Antibody recognition of a GTP cyclohydrolase

The antibody Fv in this study covered a largely helical surface of GTP cyclohydrolase from a Coxiellaceae bacterium. One helix offered small side chains and accessible backbone, with a cluster of glutamates nearby, while the following loop and a helix near the C-terminus formed a partly hydrophobic patch. All structures and outcomes here came from a structural model and remain plausible but untested predictions.

Target sequence: MHMFIIELTYTQPIDIVEQWLASHKAYLQEHFASGEFIASGPKIPRDGGIIVCIADQKSIQALIEEDPFYQQGIAEFRVREFKVSRHHDALKRLVDSDSSA

Starting Fv: VH: EVQLLESGGGLVQPGGSLRLSCAASGFNFSRTLISWVRQAPGKGLEWVSAIQVFLGLTYYADSVKGRFTISRDNSKNTLYLQMNSLRAEDTAVYYCAKIAYSPGKKGFWGQGTLVTVSS VL: DIQMTQSPSSLSASVGDRVTITCRASQSIENLLNWYQQKPGKAPKLLIYAASNLDSGVPSRFSGSGSGTDFTLTISSLQPEDFATYYCQQITDIPLTFGQGTKVEIK

Backbone model:
Amino acid sequence: MHMFIIELTYTQPIDIVEQWLASHKAYLQEHFASGEFIASGPKIPRDGGIIVCIADQKSIQALIEEDPFYQQGIAEFRVREFKVSRHHDALKRLVDSDSSA
Amino acid sequence: EVQLLESGGGLVQPGGSLRLSCAASGFNFSRTLISWVRQAPGKGLEWVSAIQVFLGLTYYADSVKGRFTISRDNSKNTLYLQMNSLRAEDTAVYYCAKIAYSPGKKGFWGQGTLVTVSS
Amino acid sequence: DIQMTQSPSSLSASVGDRVTITCRASQSIENLLNWYQQKPGKAPKLLIYAASNLDSGVPSRFSGSGSGTDFTLTISSLQPEDFATYYCQQITDIPLTFGQGTKVEIK
Repeated sequence: MHMFIIELTYTQPIDIVEQWLASHKAYLQEHFASGEFIASGPKIPRDGGIIVCIADQKSIQALIEEDPFYQQGIAEFRVREFKVSRHHDALKRLVDSDSSA
Repeated sequence: EVQLLESGGGLVQPGGSLRLSCAASGFNFSRTLISWVRQAPGKGLEWVSAIQVFLGLTYYADSVKGRFTISRDNSKNTLYLQMNSLRAEDTAVYYCAKIAYSPGKKGFWGQGTLVTVSS
Repeated sequence: DIQMTQSPSSLSASVGDRVTITCRASQSIENLLNWYQQKPGKAPKLLIYAASNLDSGVPSRFSGSGSGTDFTLTISSLQPEDFATYYCQQITDIPLTFGQGTKVEIK
């Protein structure tokens, strides 16, 4: 199973971020519903956010491009991919479900 | 075209059981959260249950927890609602629905199947 | 559980009227609210998702606004086909609860 850490770093003032935050959260909710997104939240300190997701390499750019923050130039996106070699038992269903062909 | 088609409704006595089916087509069934929503005669909509198909995670309203079981068969693009220990207040039209969350992602409802729980 | 309260429960209006329906959540749901239209004997039809986005094919006389706990569905000029029951639904947390509905009737 491959997982991705998507780091967003704001490039616009917080006032602009707040204007698009609702659309960004709707985008997140759609991908939580699909099972692609596992967790997300603001960075500490809050200069952006983190999204933890399951995707393959060829689909990750498309997921990023659906984000209103990408579309409006509100954040820079940095992606780290890793192969899951160990996981907590609570995540076993996530790891096992990647067996879909 | 997206379709959700419910079946399996009918008349049953209190304490009885029914299994509802929802056949899905026209979208990626394996990457979807699908809900059962019911509507008692003359009443509003009530969310009942959902399954996140990819992860197999199941969710239930308190009113049905312990009595209803949602499941799926990915080979048939079908989800099921096993309803046990049925009560008169379970009488409703049962819809399966894919909820829309963001622009460009469509939500869909089936046409519903009637469940009547009566002595 | 997040409770959704719609107001009014019913209203009477004439063709051409501006109609406003409100929905209040018991806690913040940000903008994660859908609006549906339902006619007798039919499945609900999505009108608006994420508080303010019109679904494809929905007439522009429908609009949604609000965030946090207070939301409004507006029909700018009521048409004969708009007499129906309208529901809000929060889509932030399971259970994905609905408001009790608002019936819009012909005057």

Binder residues are marked HC (heavy chain) or LC (light chain) and numbered sequentially along each chain; unmarked residues belong to the target. At the start, CDR-H3 and the light chain held the target helix from Ala22 to Ala33, while CDR-H2 reached from its end toward Arg93 and Leu94. Each variant was built on and compared with the best design so far, called the template.

The first variant changed HC arginine 31 to leucine in CDR-H1 and HC alanine 100 to aspartate in CDR-H3. The arginine had rested against target Glu36, and the alanine had grazed Glu30. Predicted binding was greatly reduced, and the antibody could not be placed reliably. Removing a positive charge and adding a negative one probably suited this acidic surface poorly.

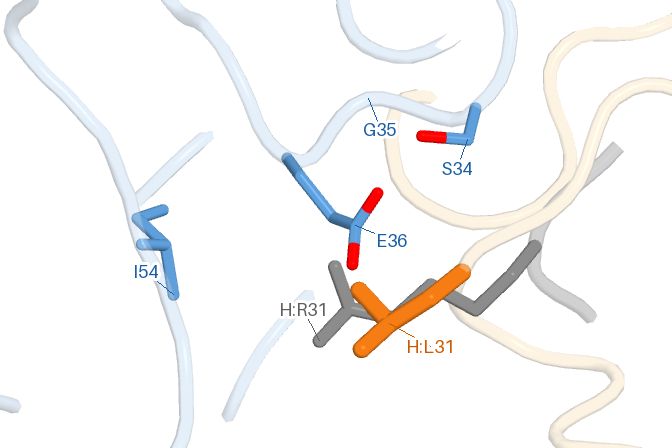
HC arginine 31 to leucine near target Glu36 and Ile54, with the old side chain gray, the new one orange and target residues blue. Each close-up shows one of several predicted models, with close polar atoms joined by dashes; the description keeps to bonds found in a majority of the models.

Next came HC tyrosine 101 to glutamine and, in CDR-L1, LC leucine 32 to glutamine. The tyrosine had covered target Gln29, Glu30 and Ala33, and the leucine Ala26 and Gln29. The pair sharply reduced predicted binding and left no dependable pose. Flexible polar side chains may have been poor substitutes for nonpolar packing along the helix.

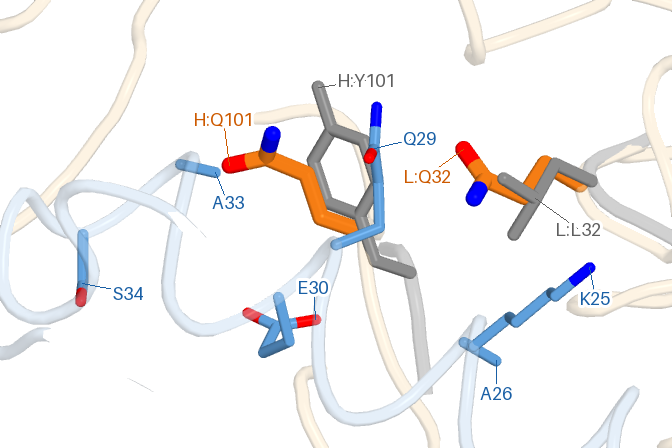
HC tyrosine 101 and LC leucine 32 to glutamine, overlaid on the template's pose beside target Ala26, Gln29 and Glu30.

HC glutamine 52 to serine was paired with HC tyrosine 101 to isoleucine. The glutamine, in CDR-H2, had hydrogen-bonded to the backbone of target Ala33 and Ser34, next to the tyrosine's footprint. Predicted binding fell steeply, and the pose became uncertain. Serine may have been too short for those bonds, and isoleucine lacked the ring's flat face.

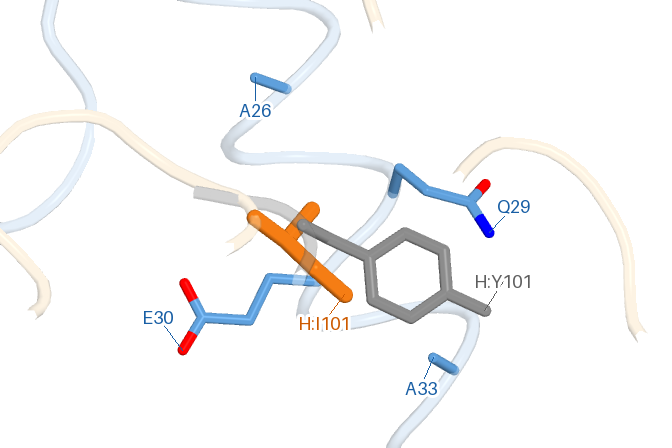
HC tyrosine 101 to isoleucine beside target Gln29, Glu30 and Ala33.

Swapping HC arginine 31 to tyrosine and HC leucine 55 to isoleucine altered residues that had touched target Glu36 and Leu94, respectively. Predicted binding was essentially unchanged, and the template stayed. Both contacts survived, and HC Ile55 also reached Arg93, suggesting that packing could serve at HC position 31 without a positive charge.

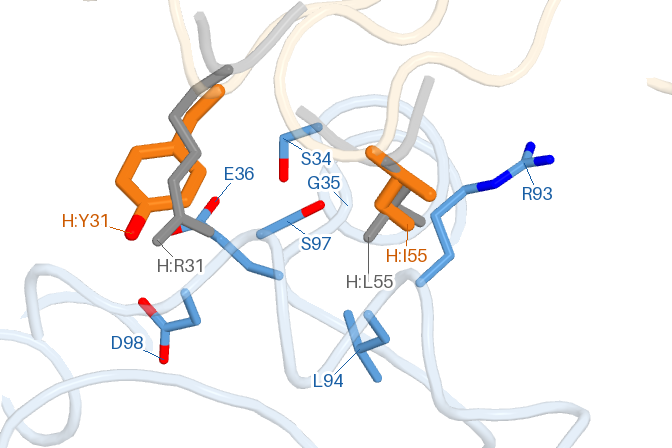
HC arginine 31 to tyrosine and HC leucine 55 to isoleucine, with target Glu36, Arg93 and Leu94.

Another variant combined HC phenylalanine 54 to glutamine with HC tyrosine 101 to histidine. The phenylalanine had lain against target Gly35, Ile54 and Ser97, and the tyrosine against the central helix. Predicted binding was reduced. No trustworthy pose emerged, but replacing two large rings with more polar groups plausibly cost buried surface.

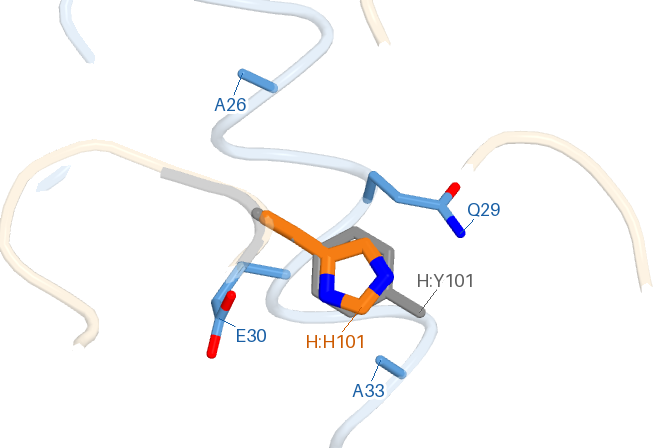
HC tyrosine 101 to histidine near target Gln29, Glu30 and Ala33.

HC glutamine 52 to arginine and HC leucine 55 to alanine changed the CDR-H2 residues that had met the backbone at the helix end and target Leu94. This reduced predicted binding, with no clear placement. Arginine may have fitted poorly against that backbone, while alanine offered little packing surface.

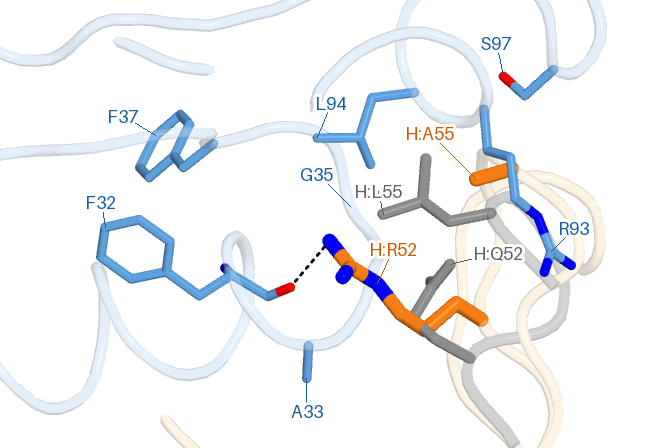
HC glutamine 52 to arginine and HC leucine 55 to alanine, with target Ala33, Gly35 and Leu94.

HC glutamine 52 to tyrosine came with LC leucine 32 to phenylalanine, replacing the hydrogen-bond partner of target Ala33 and Ser34 and the side chain over Ala26 and Gln29. Predicted binding declined, and the model settled on no firm pose. Either ring could have crowded a closely fitted site.

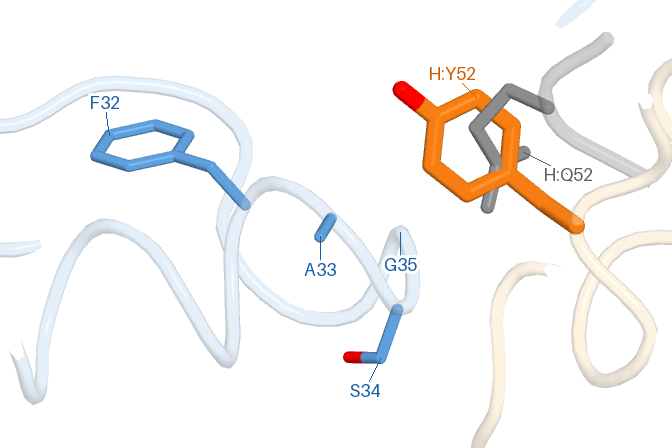
HC glutamine 52 to tyrosine beside target Ala33, Ser34 and Gly35.

The next swaps were HC leucine 55 to serine and HC lysine 105 to arginine. The leucine had touched target Leu94; the lysine, in CDR-H3, had leaned on Glu30 and formed a salt bridge with Glu66. Predicted binding improved, and this variant became the template. HC Arg105 bridged both glutamates, as its broad guanidinium group allows, and HC Ser55 still touched Leu94. HC Val53 gained a backbone hydrogen bond with Ser34, while HC Gln52 lost its bond to Ser34 and HC Tyr101 its bond to Glu30. The double salt bridge was a likely contributor, though neither swap was tested alone.

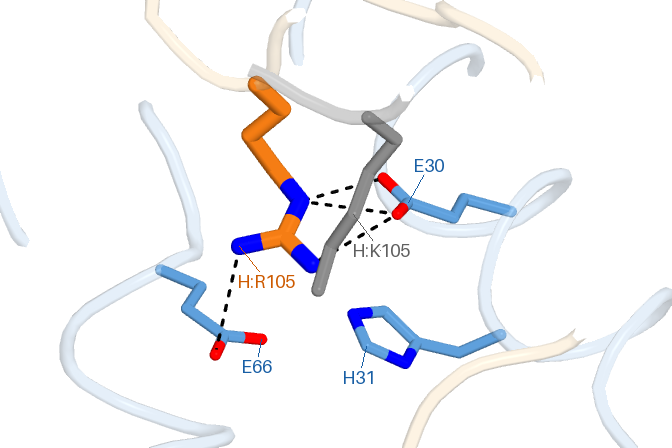
HC lysine 105 to arginine among target Glu30, His31 and Glu66.

Three swaps followed together: HC glutamine 52 to threonine, HC phenylalanine 54 to glutamine and HC tyrosine 101 to threonine. In this template the glutamine had bonded to target Ala33, the phenylalanine had touched Glu36, Ile54 and Ala55, and the tyrosine Gln29 and Glu30. A large reduction in predicted binding resulted. The pose was unresolved, perhaps because several supports went at once.

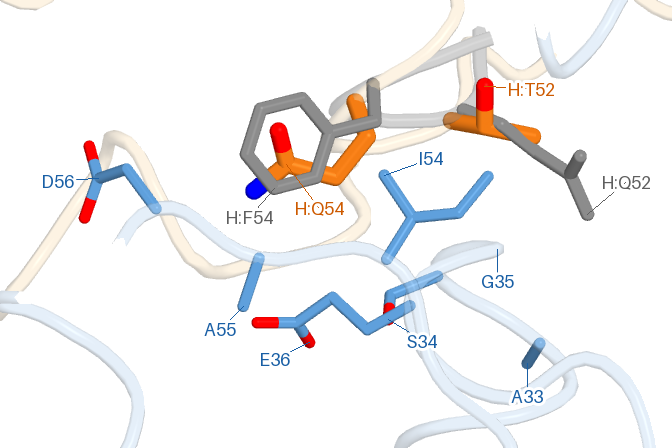
HC phenylalanine 54 to glutamine and HC glutamine 52 to threonine, overlaid on the template's pose near target Ala33, Glu36 and Ile54.

HC valine 53 to glycine accompanied HC tyrosine 101 to isoleucine. The valine had contacted target Ser34 and Glu36, and the tyrosine Gln29 and Glu30. Predicted binding was much reduced, without a reliable pose. Glycine may have loosened CDR-H2, although loss of the tyrosine was a suspect shared with earlier variants.

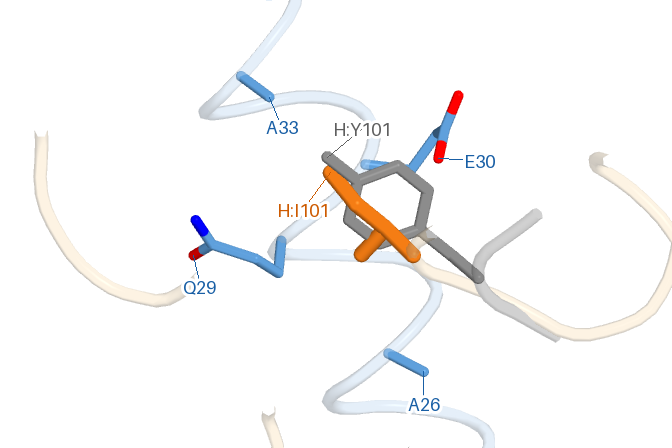
HC tyrosine 101 to isoleucine with target Ala26, Gln29 and Glu30.

HC valine 53 to tyrosine was tried with LC aspartate 93 to glutamate in CDR-L3. The valine's backbone had bonded to that of target Ser34; the aspartate had made no lasting contact. Predicted binding was reduced. HC Tyr53 hydrogen-bonded to Glu36 and LC Glu93 brushed Gln29, but the Ser34 backbone bond disappeared, as did HC Arg105's packing against Glu66. The larger ring possibly disturbed the surrounding fit.

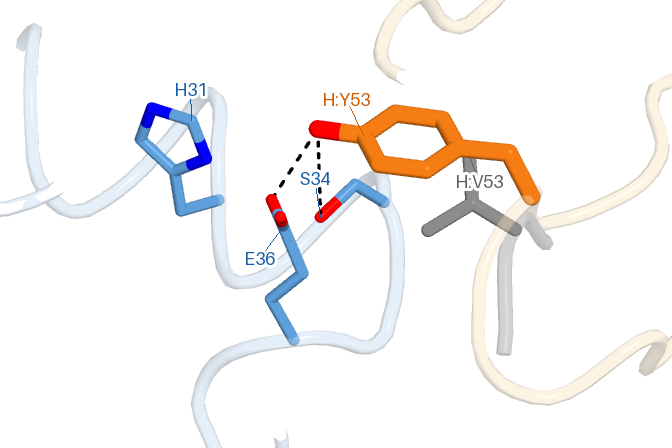
HC valine 53 to tyrosine near target His31, Ser34 and Glu36.

One variant joined HC leucine 57 to valine, HC glycine 104 to proline and LC threonine 92 to glycine. The leucine had touched target Arg93, the glycine had lacked a steady partner, and the threonine's backbone had bonded to Gln29. Together they improved predicted binding, and all three entered the template. The Arg93 and Gln29 contacts persisted, HC Pro104 met Glu66, and LC Glu30 regained a salt bridge with target Lys25. Proline may have both added surface and stiffened CDR-H3, but its share could not be separated.

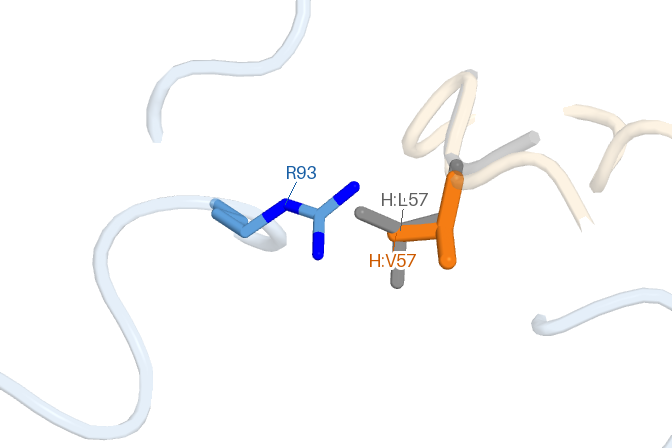
HC leucine 57 to valine beside target Arg93.

HC tyrosine 101 to isoleucine was then combined with LC glycine 92 to leucine. Both old residues had engaged target Gln29, and the tyrosine also Glu30. Predicted binding dropped far below the template's, and placement was doubtful. Isoleucine had now fared badly with three different partners, pointing toward the missing ring.

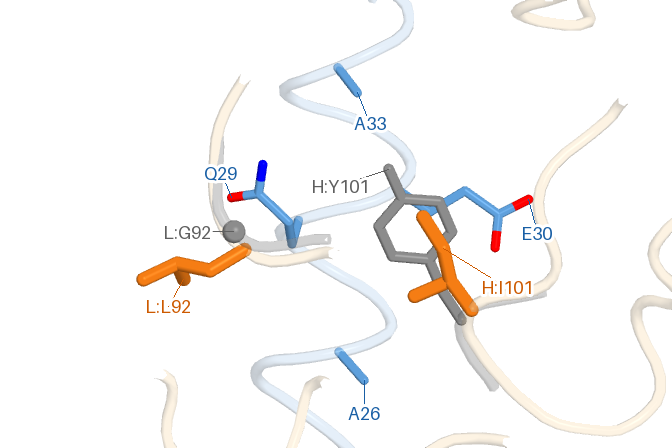
HC tyrosine 101 to isoleucine and LC glycine 92 to leucine around target Gln29 and Glu30.

HC serine 55 to glycine, together with HC tyrosine 101 to isoleucine, changed residues that had touched target Leu94 and the central helix. Predicted binding was heavily reduced, with no convincing pose. The recurring isoleucine was the simplest explanation, though glycine could have contributed.

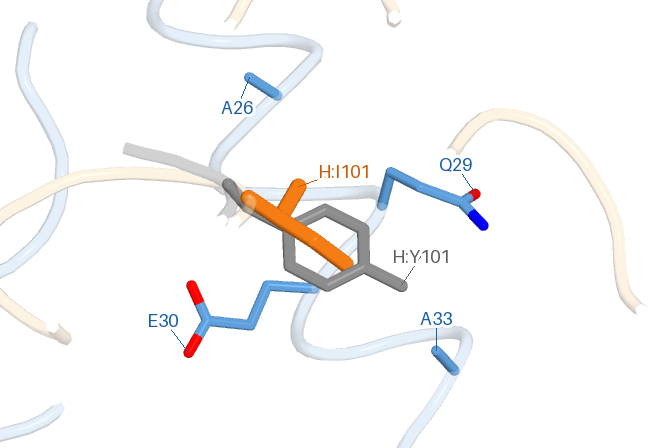
HC tyrosine 101 to isoleucine alongside target Ala26, Glu30 and Ala33.

Within CDR-H2, HC serine 55 to tyrosine and HC valine 57 to isoleucine replaced the neighbors of target Leu94 and Arg93. Predicted binding was improved, and both swaps were kept. The pose shifted: HC Tyr55 lay against Gly35, Leu94 and Ser97 and hydrogen-bonded to the Gly35 backbone, while HC Ile57 retained Arg93. HC Arg31 traded salt bridges with Glu36 and Glu66 for bonds to the backbone of Gly35 and Ile54. Tyrosine probably suited this mixed patch by supplying both a ring and a hydroxyl.

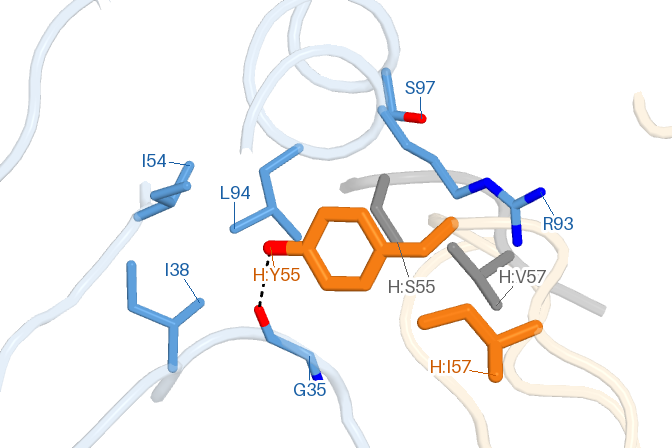
HC serine 55 to tyrosine and HC valine 57 to isoleucine, with target Gly35, Arg93, Leu94 and Ser97.

In CDR-H3, HC alanine 100 to lysine came with HC serine 102 to tyrosine. The alanine had only skimmed target Glu30; the serine had touched Ala26 and Tyr27 and bonded to Glu30 through its backbone. Improved predicted binding made this the template. HC Tyr102 kept those contacts and added Ser23 and Pro68, whereas HC Lys100 still scarcely met Glu30. Wider packing was a likely reason, possibly helped by positive charge near the glutamates.

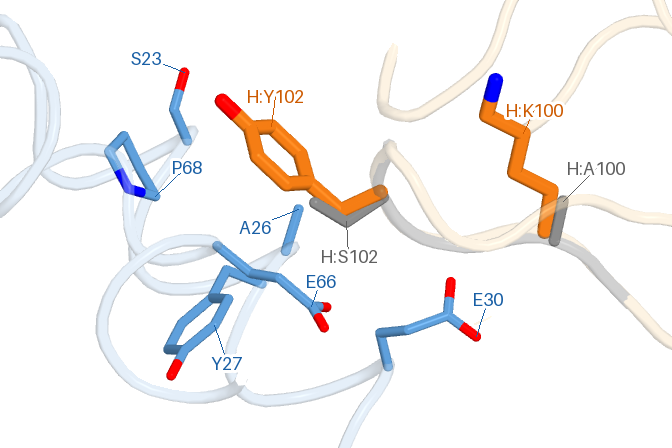
HC serine 102 to tyrosine and HC alanine 100 to lysine, with target Ser23, Tyr27, Glu30 and Pro68.

HC arginine 31 to histidine was paired with HC tyrosine 101 to threonine. The arginine had bonded to the backbone of target Gly35 and Ile54, and the tyrosine had covered Gln29, Glu30 and Ala33. Predicted binding was greatly reduced. HC His31 kept only Glu36, and HC Thr101 gained Ala26 but lost Ala33. LC Gly92 also lost its bond to Gln29. The shorter side chains apparently could not span the same sites.

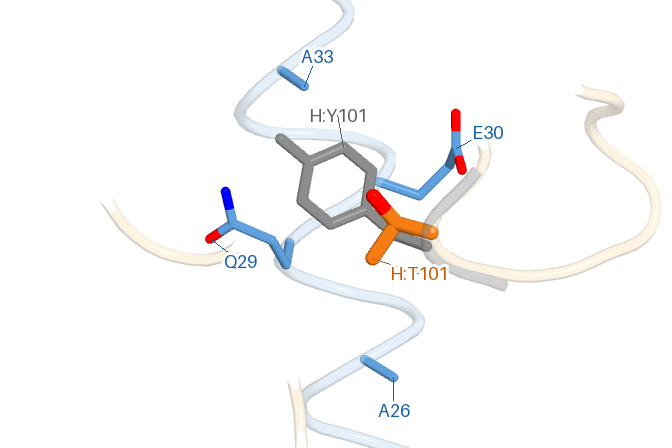
HC tyrosine 101 to threonine near target Ala26, Gln29, Glu30 and Ala33.

HC phenylalanine 54 to valine and LC glycine 92 to leucine altered a ring that had rested on target Ser97 and Asp98 and a residue whose backbone had bonded to Gln29. Predicted binding was about the same, so the template stood. HC Val54 made only glancing contacts, and LC Leu92 preserved the backbone bond. Neither position seemed demanding here, which further implicated the isoleucine that had earlier accompanied LC Leu92.

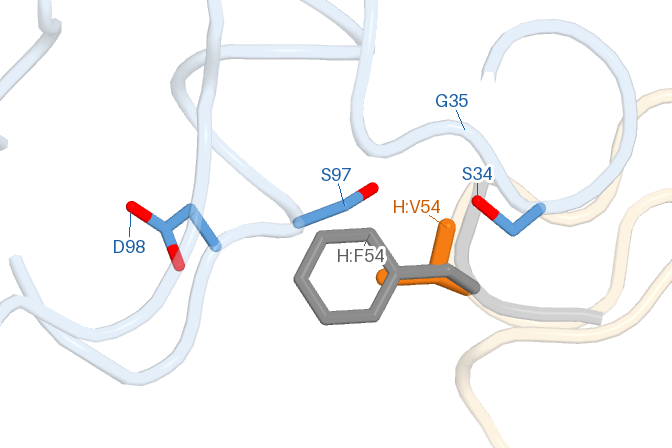
HC phenylalanine 54 to valine among target Ser34, Gly35, Ser97 and Asp98.

The best design was the sixteenth variant, carrying HC Tyr55, HC Ile57, HC Lys100, HC Tyr102, HC Pro104, HC Arg105 and LC Gly92. Its predicted binding was greatly improved over the start, and its interface was modelled with confidence.

Final Fv: VH: EVQLLESGGGLVQPGGSLRLSCAASGFNFSRTLISWVRQAPGKGLEWVSAIQVFYGITYYADSVKGRFTISRDNSKNTLYLQMNSLRAEDTAVYYCAKIKYYPPRKGFWGQGTLVTVSS VL: DIQMTQSPSSLSASVGDRVTITCRASQSIENLLNWYQQKPGKAPKLLIYAASNLDSGVPSRFSGSGSGTDFTLTISSLQPEDFATYYCQQIGDIPLTFGQGTKVEIK

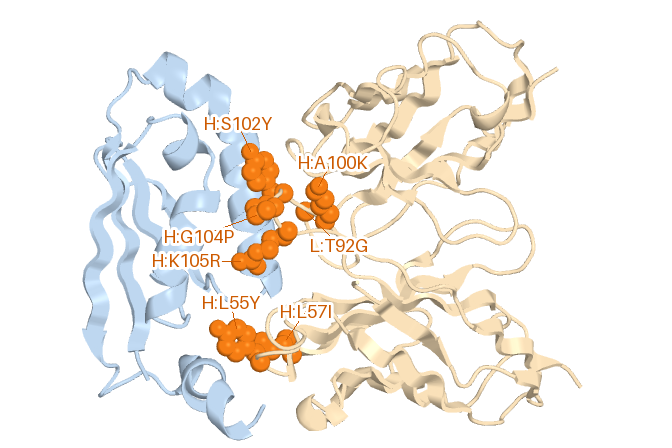
The final complex, with the target pale blue, the binder pale orange and side chains differing from the start as orange spheres.

The predictions favored aromatic cover over the target's central helix, from HC Tyr101 and HC Tyr102. Every variant lacking HC Tyr101 fared worse, although each carried another swap. They also favored positive charge facing Glu30, Glu36 and Glu66, notably HC Arg105 with HC Pro104 beside it, and a ring able to hydrogen-bond at HC position 55, between Gly35 and Leu94. Aliphatic side chains served at HC position 57 and LC position 32, while HC Gln52 and HC Arg31 supplied hydrogen bonds to exposed target backbone. HC position 54 and LC position 92 appeared more permissive.

With the caution that swaps were always tested in groups, the predictions argued against replacing HC Tyr101, HC Gln52 or LC Leu32, putting glycine or tyrosine at HC position 53, and bringing negative charge toward the glutamate cluster.